# A minibinder against a bacterial effector-binding domain

The surface covered by this binder combines an exposed strand edge with neighboring helices and loops, and mixes hydrophobic and charged side chains. It belongs to a Verrucomicrobiales protein containing a bacterial transcription activator effector binding domain.

Target sequence: MNATLIQQPALRLITARSKQFPEGNREAFTSIESHLKTLKGRRFYGLVYEKDGALDYHAGLLPDSEIEERRFAALGFTITEIAAGPCARLKMLDWTSKTDQIGPSFGAMIRQYGIDPSRPQMEYYRSLTELHLLLPVPASSETKPC

Starting minibinder, 71 residues: DDFDLVYIFFYFGDDQFSVFARYFDEDDDDPANGFDARLDADGNILSFETNSSNRAAVIDLIRRLYRGYRK

The binder's first strand runs across this surface, pairing with the backbone of target Arg126. Its second strand meets the target helix bearing Arg26 and Glu33, while its own helix lies against target Trp95 and Thr96. All structures and binding outcomes here are predicted, and none is measured. Each design makes one or more swaps in the template, the best binder so far, and is compared with it.

## 1. L5I/R22G/E26A

L5I/R22G/E26A is predicted to bind far worse. In the template, binder Leu5 rests against target Tyr125, Ser127 and Leu128, binder Arg22 forms a salt bridge with target Glu33, and binder Glu26 makes no lasting contact. The variant cannot be placed reliably. Glycine removes the bridging side chain and may loosen the strand, but no swap is isolated.

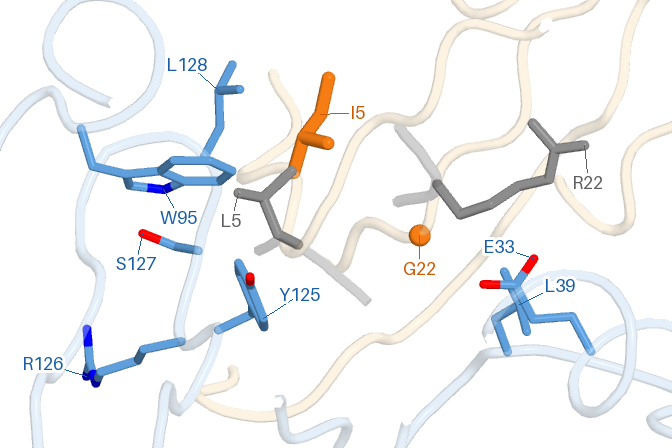
L5I and R22G near target Glu33, Leu39, Tyr125 and Leu128, with old side chains gray, new ones orange and target residues blue. Throughout, dashed lines are the polar contacts of just the one model drawn; only those that persist from model to model count as bonds in the text.

## 2. V6W/Y7E/F24L

V6W/Y7E/F24L is computed to be strongly unfavorable, with no dependable binding geometry. Binder Val6 originally touches target Leu39 and Phe44, binder Tyr7 hydrogen-bonds to target Glu33, and binder Phe24 meets target Lys40. Crowding by tryptophan and repulsion between glutamates could both contribute.

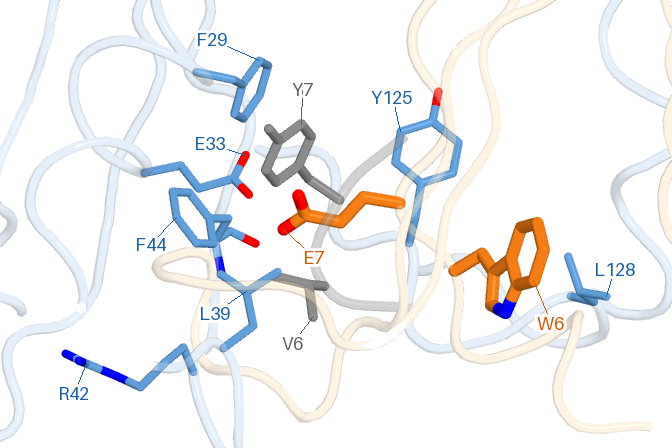
V6W and Y7E, overlaid on the template's pose, near target Phe29, Glu33, Leu39 and Phe44.

## 3. G68W

With G68W, predicted binding is much worse. Gly68, in the binder's helix, only grazes target Ser97, Thr99 and Asp100. The variant finds no convincing placement, suggesting too little room for an indole ring.

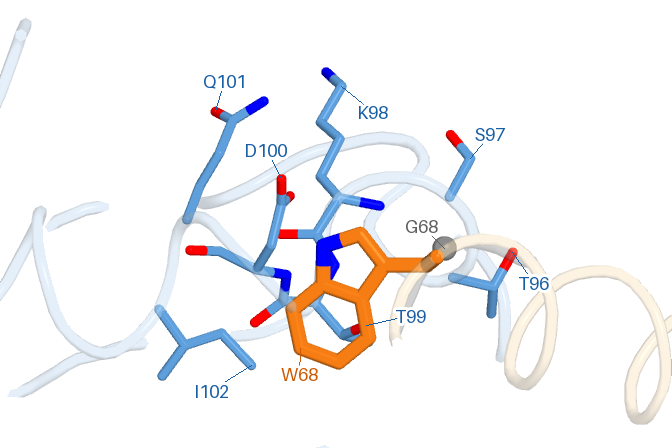
G68W, overlaid on the template's pose, beside target Ser97, Thr99 and Asp100.

## 4. F9K

F9K is predicted to bind far worse. Binder Phe9 lies against target Asn25 and Arg26, whereas the lysine variant has no trustworthy pose. A positive charge beside that arginine is plausibly repelled.

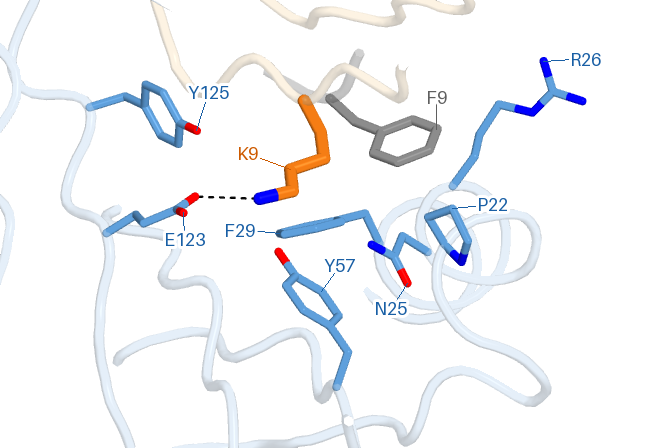
F9K with target Pro22, Asn25, Arg26 and Phe29.

## 5. Y11L

The swap Y11L is computed to be highly unfavorable. Binder Tyr11 covers target Pro22 and Glu23, but leucine reaches only the proline, so the longer aromatic side chain seems to fit this loop better. Elsewhere, binder Asp2 loses hydrogen bonds to target Ser127, Leu128 and Thr129.

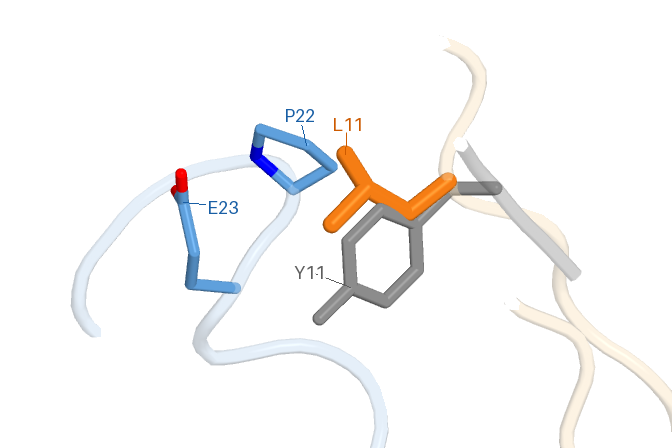
Y11L against target Pro22 and Glu23.

## 6. D2F/F9Y/F24P

D2F/F9Y/F24P is predicted to bind much worse, leaving the starting binder as the template. No reliable complex emerges. Phenylalanine cannot reproduce the side-chain hydrogen bonds of binder Asp2, tyrosine adds a hydroxyl near target Asn25 and Arg26, and proline may distort the strand facing target Lys40. Their effects cannot be separated.

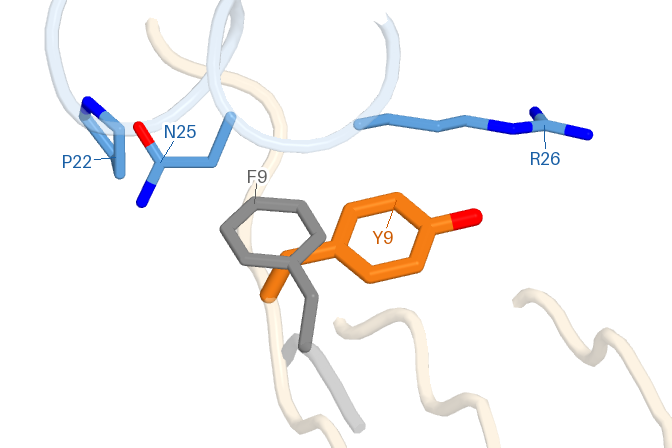
F9Y, overlaid on the template's pose, near target Pro22, Asn25 and Arg26.

## 7. F9T

F9T is predicted to bind better and becomes the template. Binder Thr9 keeps the contact with target Arg26 and gives up that with Asn25, so added contact is not the explanation. A small, uncharged, β-branched residue may suit the strand and fit more easily beside the arginine.

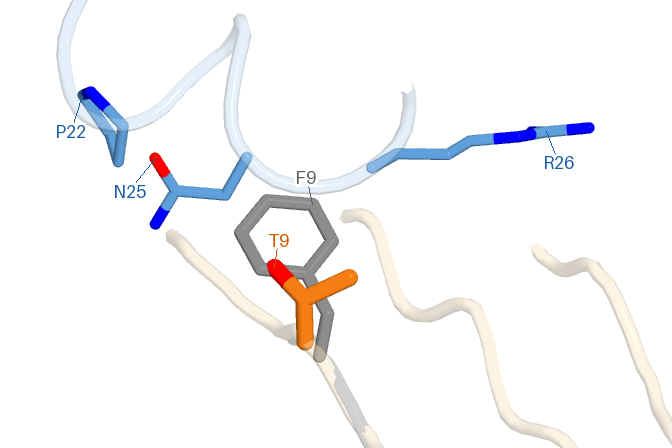
F9T beside target Pro22, Asn25 and Arg26.

## 8. F20H

F20H is computed to be roughly neutral, and the template stands. Like phenylalanine, histidine lies against target Arg26 and Thr30, one flat ring apparently standing in for another.

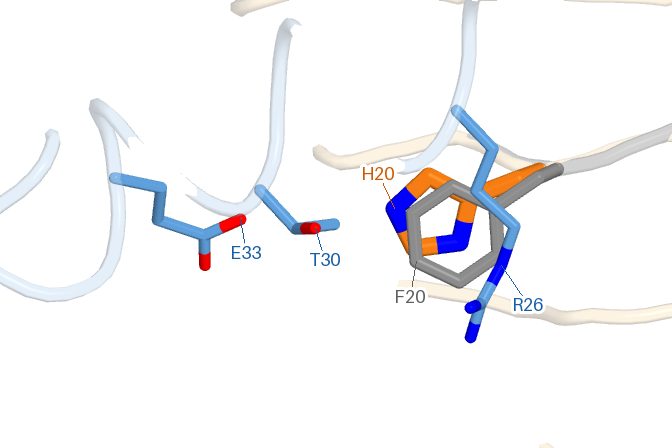
F20H with target Arg26, Thr30 and Glu33.

## 9. Y69L

Y69L is computed to be favorable and joins F9T in the template. The backbone hydrogen bond from binder position 69 to target Thr99 fades to a glancing contact. Binder Asp29 gains a hydrogen bond to target Thr38 and binder Pro31 meets target Lys37, while binder Asp2 loses bonds to target residues 127–129. The benefit may therefore come from a shift in how the binder sits.

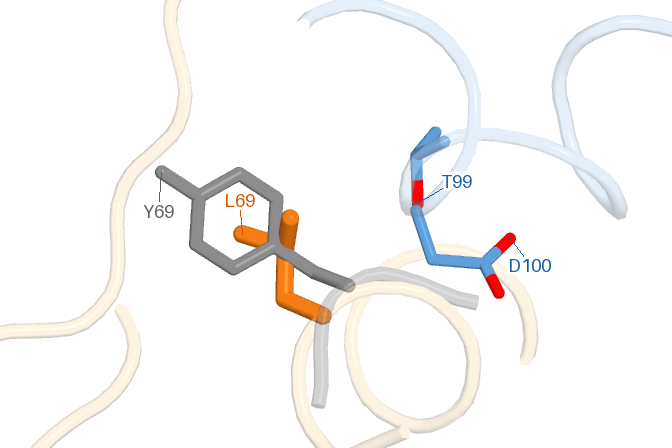
Y69L near target Thr99 and Asp100.

## 10. F20H

On this template, F20H is predicted to bind worse and is dropped. Either ring touches target Arg26 and Thr30, so local contacts do not explain the decline. Farther away, binder Pro31 leaves target Lys37, and binder Asp2 gains hydrogen bonds to target Leu128 and Thr129.

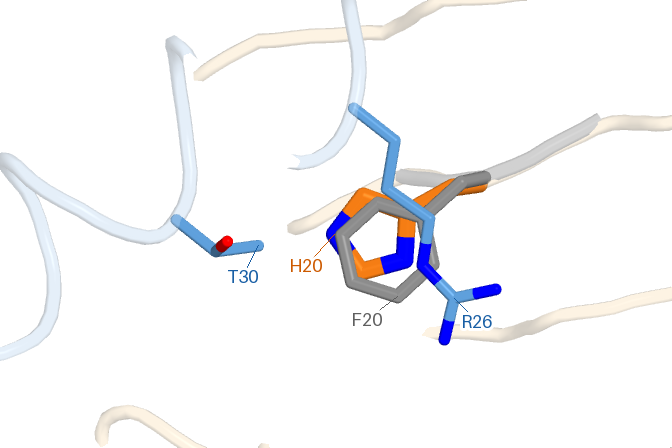
F20H against target Arg26 and Thr30.

## 11. F3W/I8M/G13K

F3W/I8M/G13K is predicted to bind better, and all three swaps enter the template. Binder Trp3 retains packing against target Leu128 and adds a backbone hydrogen bond to it. Binder Met8 keeps target Trp95 but loses Tyr125. Where glycine had no stable partner, binder Lys13 reaches target Pro22 and forms a salt bridge with Glu23.

Binder Asp2 also recovers its bonds to target residues 127–129, as binder Asp29 and Pro31 lose their recent contacts. Anchoring both ends of the first strand may explain the gain, though no single swap can be credited.

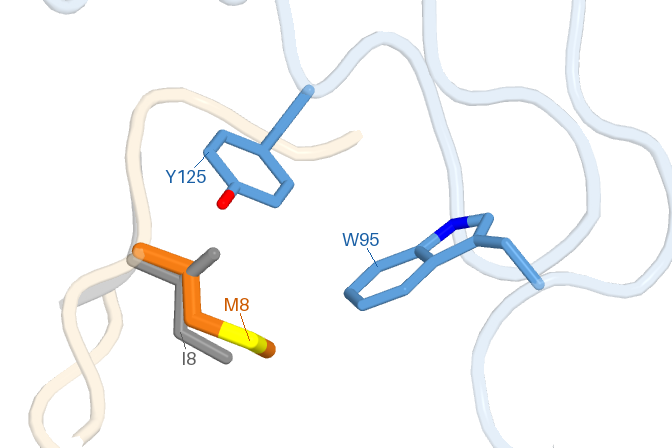
I8M beside target Trp95 and Tyr125.

## 12. V6L

V6L is computed to be unfavorable and is not kept. Leucine touches target Leu39 and Phe44 just as valine does, but its neighbors shift. Binder Tyr7 loses packing against target Glu33, binder Arg22 leaves target Leu39, and binder Thr9 trades target Arg26 for Phe29. The longer side chain may wedge the sheet out of position.

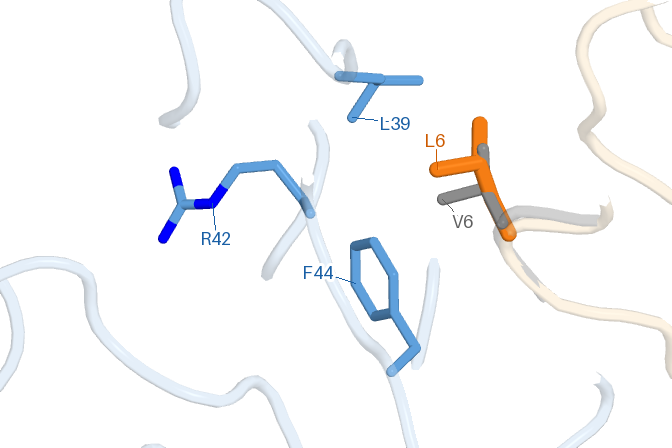
V6L among target Leu39, Arg42 and Phe44.

## 13. L5I

L5I leaves predicted binding about the same, so leucine stays. Isoleucine preserves the contacts with target Tyr125, Ser127 and Leu128 and the backbone pairing with Arg126. This hints that the other swaps drove the loss in design 1, although the template differs.

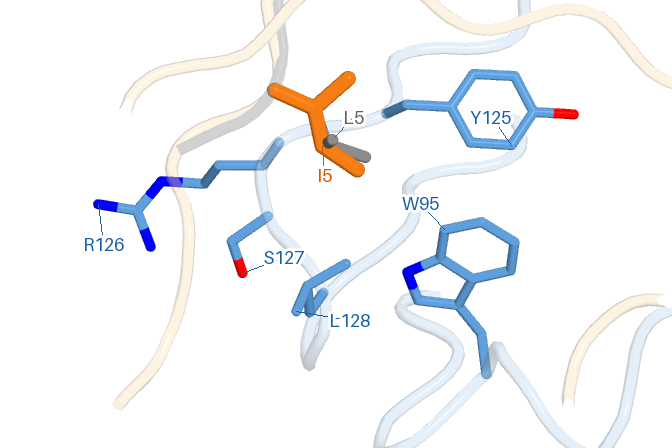
L5I alongside target Tyr125, Arg126, Ser127 and Leu128.

## 14. V6L/R38T/G68A

Predicted binding is worse with V6L/R38T/G68A, and the template is unchanged. Binder Leu6 adds a contact with target Arg42, while binder position 38 remains without a steady partner. Binder Ala68 touches target Ser97 but lacks glycine's backbone hydrogen bond to target Asp100. Binder Phe10, Arg22 and Leu65 lose target Tyr125, Leu39 and Trp95, respectively. V6L is unfavorable alone, so the part played by the others is uncertain.

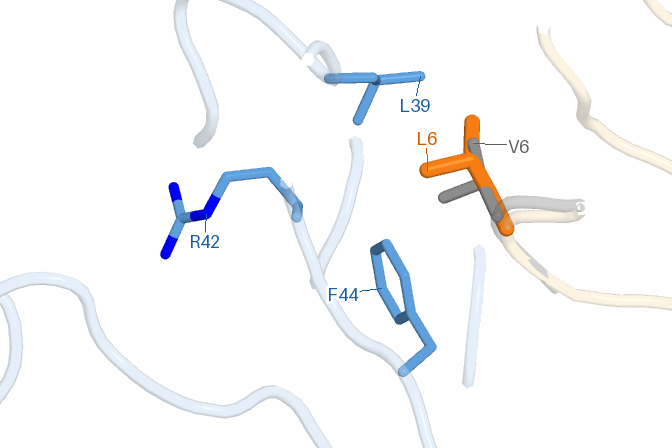
V6L with target Leu39, Arg42 and Phe44.

## 15. F20H

F20H makes little computed difference on the current template and is not adopted. Histidine again preserves the contacts with target Arg26 and Thr30, while binder Thr9 picks up target Phe29 without evident benefit.

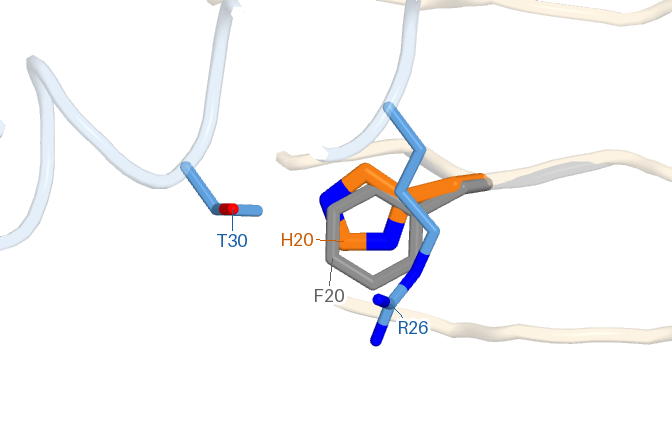
F20H facing target Arg26 and Thr30.

## 16. D4E/F20H/R70Q

D4E/F20H/R70Q is predicted to bind worse and is set aside. Binder His20 keeps the ring's packing and adds a hydrogen bond to target Arg26. Binder Glu4 loses aspartate's faint contact with target Arg126 and Ser127, and binder position 70 has no persistent contact before or after. Binder Asp30 loses its hydrogen bond to target Thr38, which may matter, but the responsible swap is unclear.

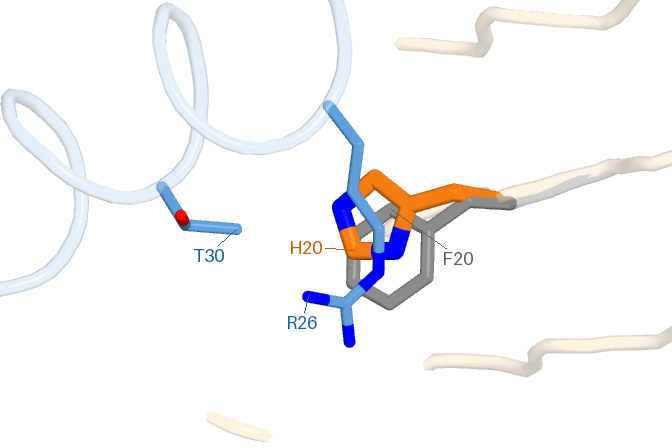
F20H next to target Arg26 and Thr30.

## What the target favors

The best binder is design 11, which carries F3W/I8M/F9T/G13K/Y69L and is predicted to bind far better than the start, with a confidently modelled interface.

Final sequence: DDWDLVYMTFYFKDDQFSVFARYFDEDDDDPANGFDARLDADGNILSFETNSSNRAAVIDLIRRLYRGLRK

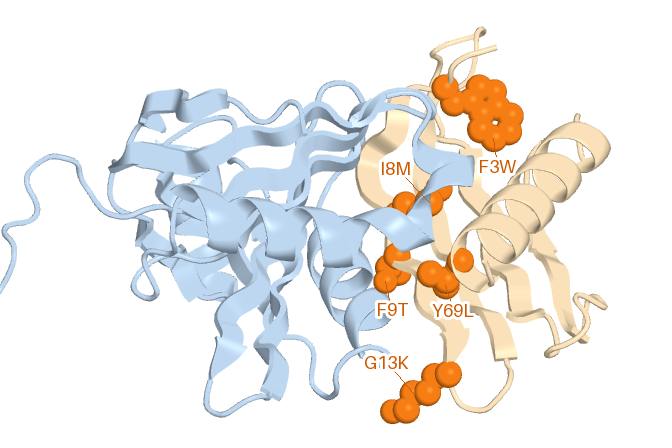
The final complex, with the target pale blue, the binder pale orange and side chains that differ from the start as orange spheres.

The predictions favor a largely hydrophobic first strand at the heart of the interface. Binder position 5 accepts leucine or isoleucine at the target's strand edge, and position 6 prefers compact valine against target Leu39 and Phe44. Position 9 does best with threonine beside target Arg26, and position 11 prefers tyrosine to leucine over target Pro22 and Glu23. The binder's aromatic Tyr7 and Phe10 are retained, while its Trp3, Met8 and Lys13 are favored as a group.

Around that strand, the best model pairs binder Arg22, Asp36 and Lys71 with the opposite charges of target Glu33, Arg26 and Asp100, though none is tested alone. The binder's helix does best with Gly68 and Leu69, and histidine offers no advantage over phenylalanine at binder position 20.

In the binder, the predictions argue against extra bulk at position 6, a large ring at 68 and positive charge at 9. Less directly, they also disfavor an acid at position 7 and glycine or proline in the second strand.